Client: What surface does the binder cover on this target, a bacterial Rrf2 family transcriptional regulator?

The target sequence is MKISTKGHYAVQALVDMASQPENRPIALGVIAERQDLSQNYLEQLFVKLRKADLVSSVRGPGGGYLLAKSSAIITIGDVFSAVDESLIFTECSIDEQTALAHCSKACDCSTQLLWVKLCDHFNDILFSITIDDVVKGNIDLSATIQNSVNTPL

The starting binder, a 67-residue minibinder, is SNSMEQLYFYAFLATLYKEFEKNKDNEKIKKALVDELEEFLKELKEDDEDFKEVREDTKKLIKLIKQ

Folding the sequences together gives this model.
Amino acid sequence: MKISTKGHYAVQALVDMASQPENRPIALGVIAERQDLSQNYLEQLFVKLRKADLVSSVRGPGGGYLLAKSSAIITIGDVFSAVDESLIFTECSIDEQTALAHCSKACDCSTQLLWVKLCDHFNDILFSITIDDVVKGNIDLSATIQNSVNTPL
Amino acid sequence: SNSMEQLYFYAFLATLYKEFEKNKDNEKIKKALVDELEEFLKELKEDDEDFKEVREDTKKLIKLIKQ
């Protein structure tokens, strides 16, 4: 399962914005420089993020972008949804009936349903994690796996 | 930077572990999960110190599923 590059860079930009000590507009060029990202690429992503109401623009001197909502309620899943709709929804929004139809003659239907379930589980995790959780390091996914694989062998 | 990549990697491992837990007696599902984990392991460079822990936890999960 591959992570969307658009989703990853968009999350990286919003985490950068949420990490700043002051809540004031930030120019995309500043974010691009700090995160080593293309400013043109960020401009394309921020069009989508603004349409999804995750950021708002401020015009004029001292302008730029602000988070449109608290970083405590913006999830990683929300960001991926906003910028990479075709990849996420094409693969993970297909219901069980549609998945069976796509797989009816070419592959094992139980294996096809596995991939739908894996996509659903992964999306559930991304929608459970906020931008604020990332900023604060308040995420313990590694401990969940480490406890599971070390007990019992 | 590397913390974000590790987040996604552990979300992926958690996803596969959840399906393993549901399918402990299904050898076909377990094989499909192992195959996916082995492909993921190939994407993690062996000498990349940033991913050493993820790489080791991936290997442990593969071993657990194969039991």

Consultant: It covers a largely hydrophobic, helical surface. Binder helix 1 lies along the target's Leu118, Phe122 and Ile145, helix 2 reaches its Leu114 and Trp115, and helix 3 meets its Gln146 and Val149. All structures and binding verdicts here are computed, with none measured.

Client: What does F9I+L16I do in helix 1?

Consultant: Predicted binding is essentially unchanged, so the starting binder remains the working design. Ile9 reaches the target's Met1, where Phe9 had no steady partner, and Ile16 meets target Leu118 just as Leu16 did. Both swaps preserve hydrophobic character.

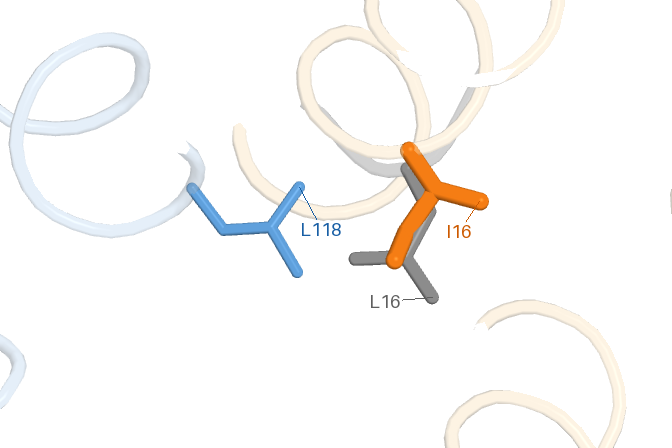
L16I beside target Leu118, with the old side chain gray, the new one orange and target residues blue. In every panel, a dashed line is a polar contact in that particular model; the text follows the consensus of the predictions, so the two can differ.

Client: And A11F+K28R?

Consultant: That pair is predicted to diminish binding sharply, leaving no reliable pose. Ala11 in helix 1 sits against target Phe122, and Lys28 in helix 2 forms a salt bridge with target Asp108. Arginine keeps the charge, so crowding by the new ring is the likelier cause, though unproven.

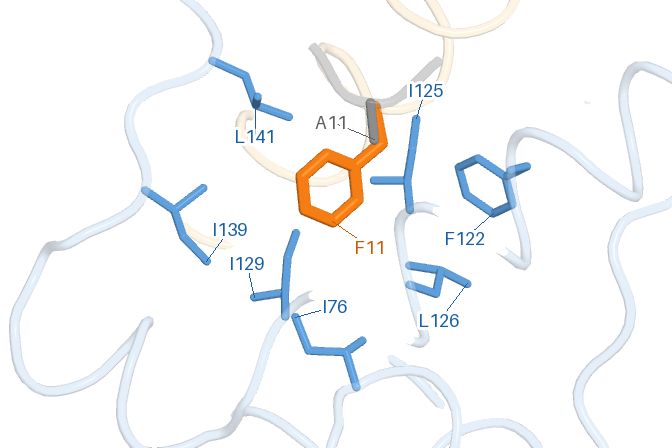
A11F amid target Phe122, Ile125 and Leu126.

Client: What about K28L+E36M in helix 2?

Consultant: It is inferior by the score. Met36 extends Glu36's contact with target Trp115 to Leu114 and Leu118, but Leu28 only grazes target Asp108. Losing the salt bridge may cost more than the added hydrophobic contact repays.

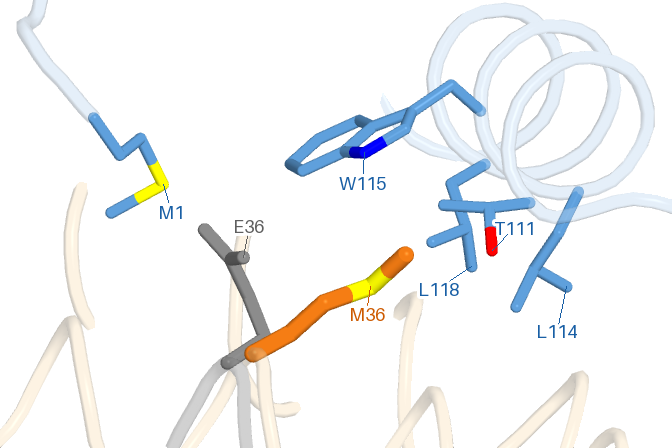
E36M near target Leu114, Trp115 and Leu118.

Client: How does A14L+T15S fare in helix 1?

Consultant: It comes out ahead in the prediction and becomes the working design. Leu14 keeps alanine's contact with target Ile145 and adds Ile125, plausibly filling a hydrophobic gap. Ser15 trades threonine's packing against target Leu118, His121 and Phe122 for a hydrogen bond to the Phe122 backbone. Binder Phe12 also gains that phenylalanine as a partner, while some helix 2 and helix 3 contacts drop away. Either edit could be responsible.

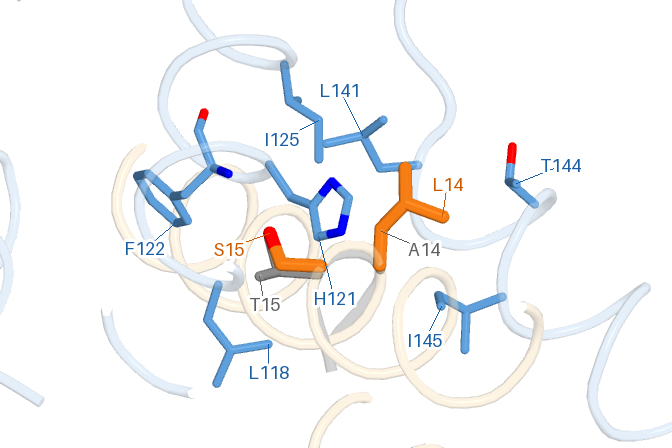
A14L+T15S with target His121, Phe122, Ile125 and Ile145.

Client: What happens with L13W+L64F?

Consultant: The design underperforms badly in silico, with no trustworthy placement. Leu13 in helix 1 touches target Ile145, and Leu64 in helix 3 touches target Val149. One or both aromatic replacements may be too bulky.

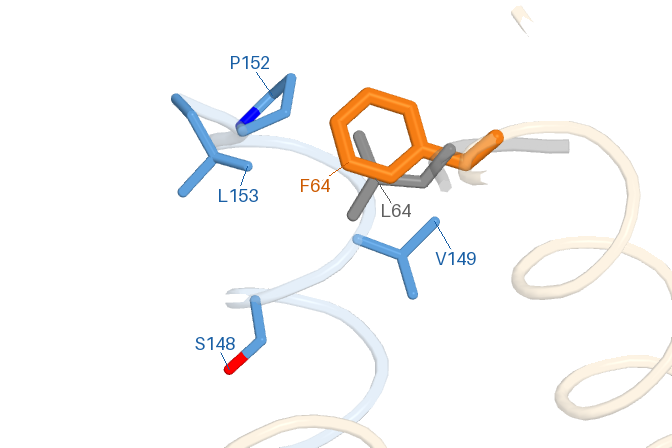
L64F near target Ser148, Val149 and Leu153.

Client: And Y8L+E53Q?

Consultant: By the score it is a tie, so neither edit is kept. Tyr8 in helix 1 contacts target Ile3, His8, Phe80 and Leu126; leucine retains Ile3 and Phe80, which apparently suffices. In helix 3, Gln53 merely brushes target Gln146, as Glu53 does.

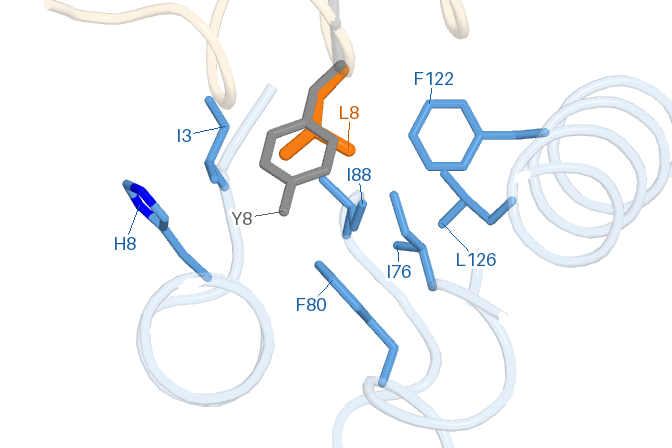
Y8L among target Ile3, His8, Phe80 and Leu126.

Client: What about F9N+E19D in helix 1?

Consultant: It is far less likely to bind, by the model, which cannot place it with confidence. Phe9 now rests on target Met1, while Glu19 lies along target Leu114, Lys117 and Leu118 and hydrogen-bonds to His121. The shorter aspartate may not reach, or polar asparagine may suit Met1 poorly.

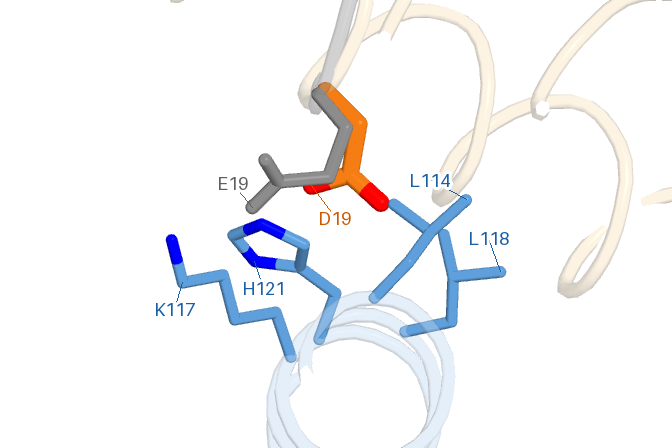
E19D by target Leu114, Lys117, Leu118 and His121, with the designs superimposed.

Client: How about Y17L+L64K?

Consultant: This is predicted to boost binding, and both edits join the working design. In helix 1, Leu17 keeps tyrosine's contact with target Ser148 and adds hydrophobic Ile145. In helix 3, Lys64 gives up leucine's contact with target Val149 to lie against Ser148 and hydrogen-bond to its backbone. Their separate contributions are unknown.

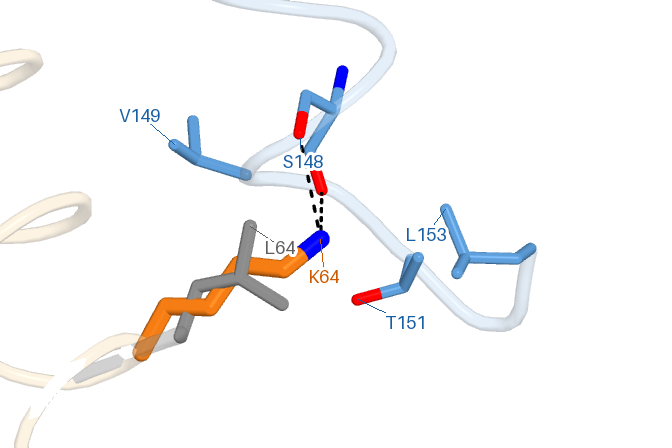
L64K near target Ser148 and Val149.

Client: What does L17E+E19H do in helix 1?

Consultant: It falls far behind in the prediction. His19 retains glutamate's partners, including the hydrogen bond to target His121, but Glu17 loses leucine's hold on target Ile145 and Ser148. Hydrogen bonds from binder Ser15, Glu53 and Asp57 also disappear. Placing a charge beside hydrophobic Ile145 is the more plausible cause.

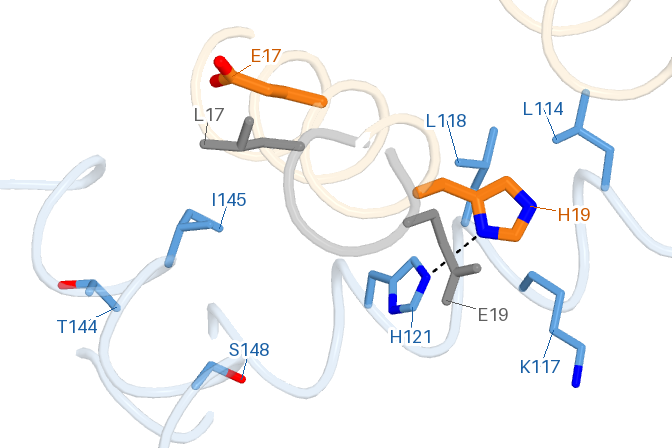
L17E+E19H with target Leu114, His121, Ile145 and Ser148.

Client: And Y8L+L16I?

Consultant: The two designs perform alike in silico, so the working design stands. Leu8 loses tyrosine's contact with target His8 but keeps Ile3, Phe80 and Leu126 and adds Phe122. Ile16 preserves the contact with target Leu118. The tyrosine ring and hydroxyl seem dispensable.

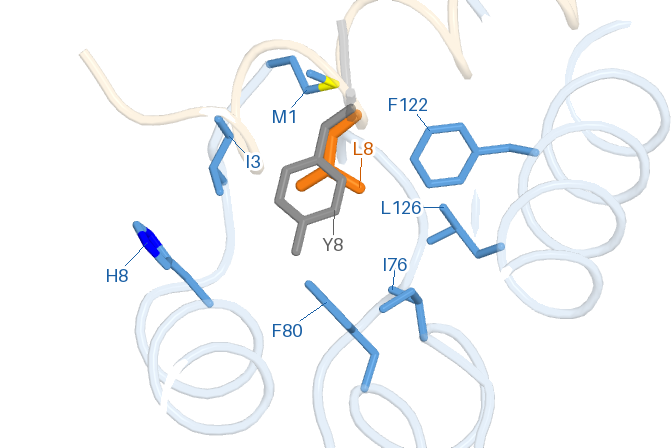
Y8L beside target Ile3, Phe80, Phe122 and Leu126.

Client: What about F9N+L14F?

Consultant: That is greatly inferior by the score and yields no dependable pose. Leu14 fits among target Ile125, Thr144 and Ile145, where a rigid ring may clash. However, F9N again removes a hydrophobic partner of target Met1, and it could explain both of the drops it appears in.

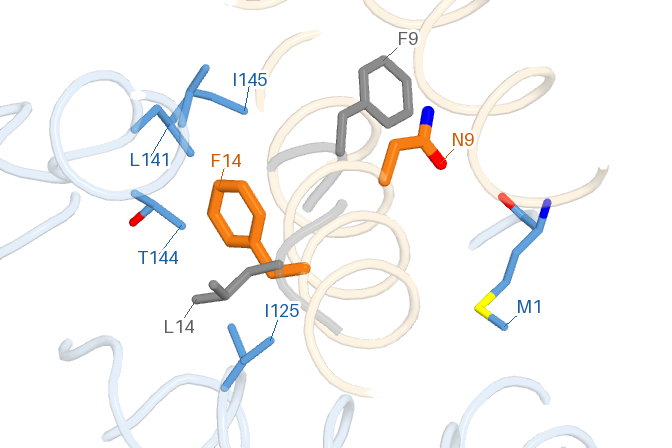
F9N+L14F with target Met1, Ile125, Thr144 and Ile145.

Client: How does Y8A+L13I compare, both in helix 1?

Consultant: It underperforms in silico. Ile13 still meets target Ile145, as leucine did, but Ala8 keeps only target Ile3, losing His8, Phe80 and Leu126. Binder Met4 picks up target Phe80, yet alanine probably leaves this hydrophobic pocket underfilled.

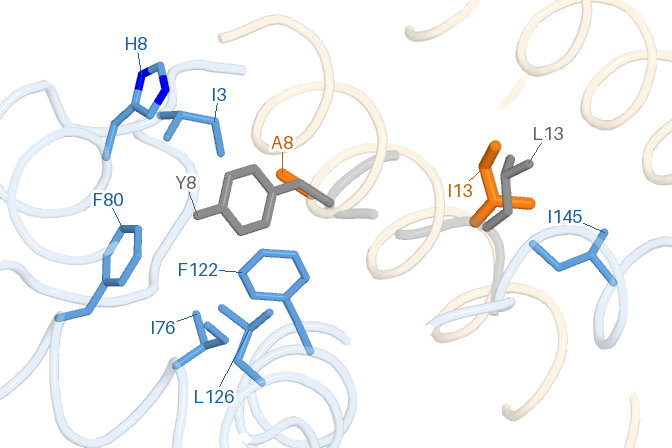
Y8A+L13I with target Ile3, Phe80, Leu126 and Ile145.

Client: And Y8L+S15A?

Consultant: The model rates it less likely to bind. Leu8 again keeps target Ile3 and Phe80. Ala15 touches target His121 and Phe122 but has no hydroxyl for serine's hydrogen bond to the Phe122 backbone. Since Y8L appears in two unchanged outcomes, that lost bond is the likelier explanation.

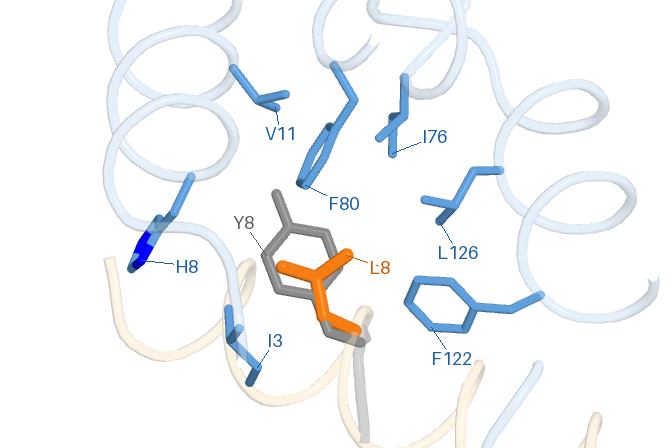
Y8L near target Ile3, His8 and Phe80.

Client: What happens with L14I+E43Y?

Consultant: Predicted binding diminishes steeply, and the pose becomes uncertain. Isoleucine branches closer to the backbone than leucine and may fit poorly among target Ile125, Thr144 and Ile145. Tyrosine also replaces the helix 2 glutamate that hydrogen-bonds to the backbone of target Met1. Either change could matter.

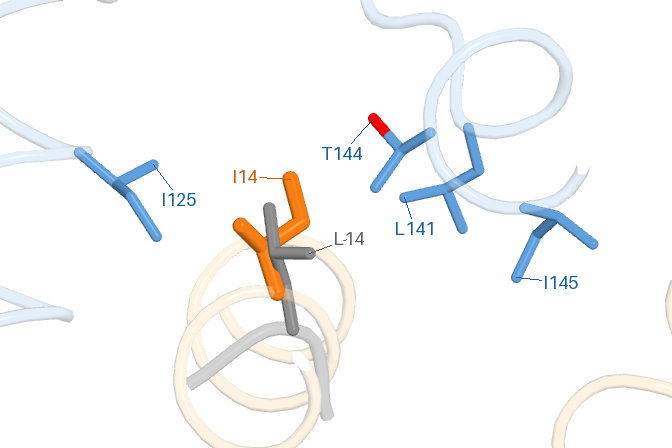
L14I among target Ile125, Leu141, Thr144 and Ile145.

Client: What about E36I+K64N?

Consultant: It comes out level in the prediction and is not adopted. Ile36 contacts target Trp115, as glutamate did. Asn64 loses lysine's hydrogen bond and only skims target Ser148, Val149 and Leu153, so that bond appears to be optional.

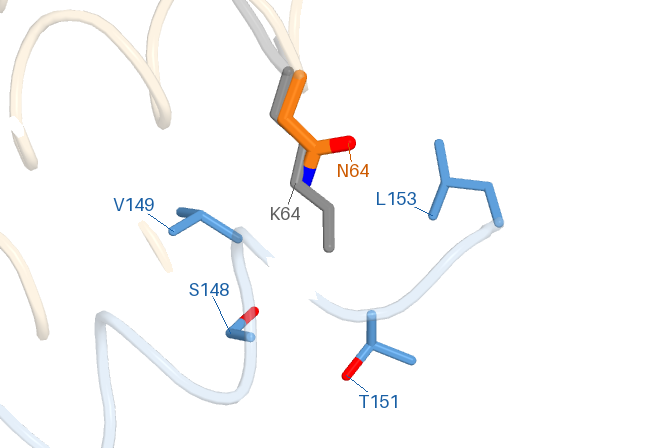
K64N near target Ser148, Val149 and Leu153.

Client: And A11R+L13V in helix 1?

Consultant: It is much inferior by the score, with no credible placement. Ala11 nestles against target Phe122 and Ile125, an unpromising site for a long, charged arginine. Valine also shortens the side chain facing target Ile145 and favors helices less than leucine does.

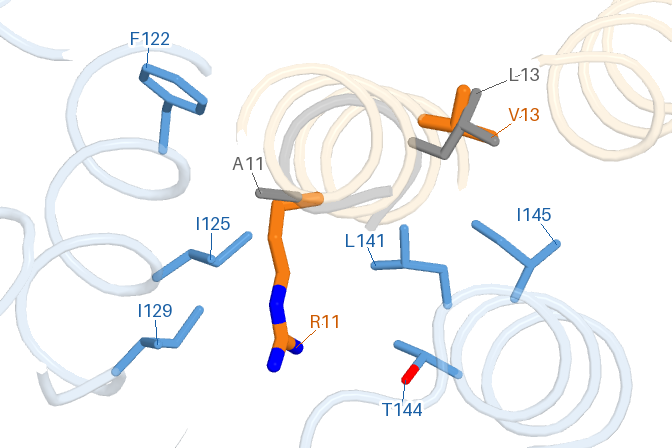
A11R+L13V with target Phe122, Ile125 and Ile145.

Client: How does I29R+K64M do?

Consultant: It underperforms heavily in silico, and the binder docks differently. In helix 2, Ile29 touches target Leu114, whereas Arg29 finds no lasting partner. Met64 lands on target Ser110, Thr111 and Leu114, instead of lysine's partner Ser148. Those contacts describe the new pose without revealing which edit causes it.

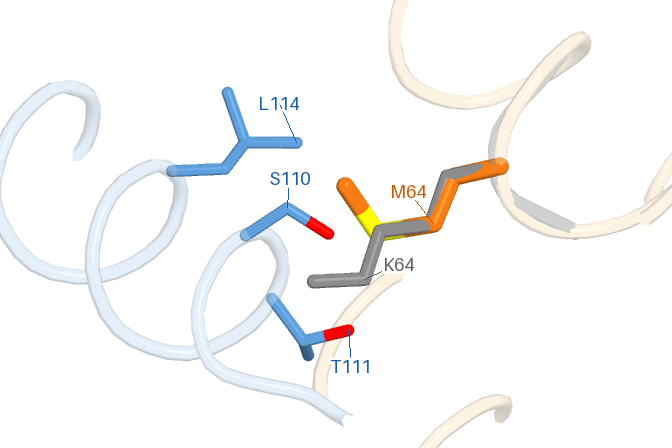
K64M with target Ser110, Thr111 and Leu114, with the designs superimposed.

Client: What about Y8F+F12K in helix 1?

Consultant: The pair is predicted to diminish binding severely, and no convincing pose emerges. Phe12 lies among target Met1, Phe89 and Phe122, where lysine would bring a charge into hydrophobic surroundings. Y8F removes only a hydroxyl that leucine also lacks, so F12K is the stronger suspect.

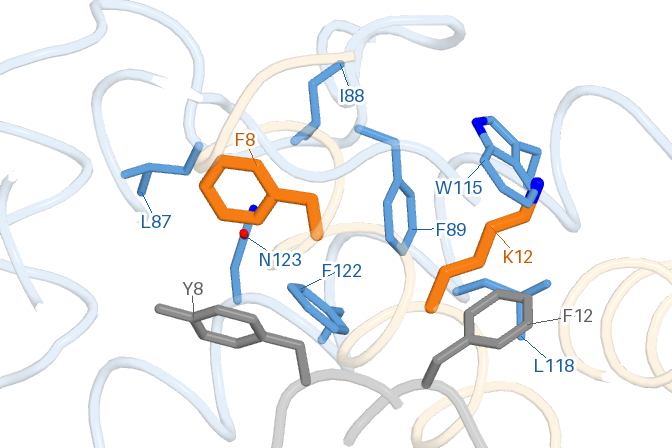
Y8F+F12K with target Phe89, Leu118 and Phe122, with the designs superimposed.

Client: Which design is best overall?

Consultant: The one carrying A14L+T15S+Y17L+L64K. It comes out far ahead of the starting binder in the prediction, with a confidently modelled interface.

Its sequence is SNSMEQLYFYAFLLSLLKEFEKNKDNEKIKKALVDELEEFLKELKEDDEDFKEVREDTKKLIKKIKQ

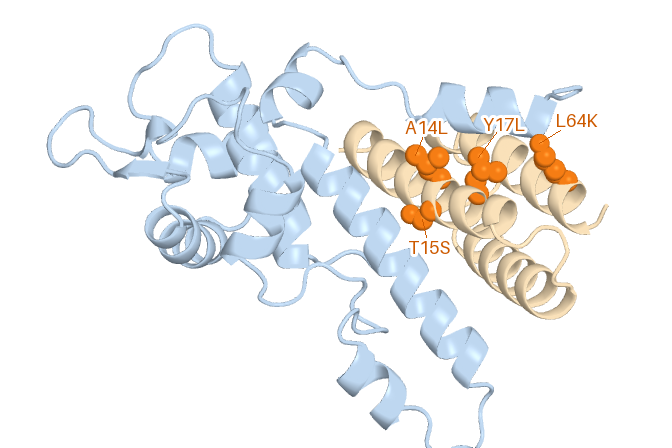
The final complex, with the target pale blue, the binder pale orange and side chains changed from the start as orange spheres.

Client: So what does this target want from a binder?

Consultant: The predictions favor a closely fitted, hydrophobic helix 1, although paired edits make single-position lessons tentative. On the binder, that means tyrosine or leucine at 8 for target Ile3 and Phe80, a hydrophobe at 9, and small Ala11 and aromatic Phe12 against target Phe122. Leucines at 13, 14 and 17 surround target Ile145, and leucine or isoleucine at 16 covers target Leu118.

The favored polar contacts are binder Ser15 to the target's Phe122 backbone, Glu19 to its His121 and Lys28 to its Asp108. Binder Ile29 is best kept against target Leu114, while positions 36, 53 and 64 tolerate some substitution.

The predictions argue against bulk at 11, alanine at 8 or 15, asparagine at 9, and charges at 11, 12, 17 or 29. They also counsel caution with aromatic rings or branching near the backbone at 13 and 14.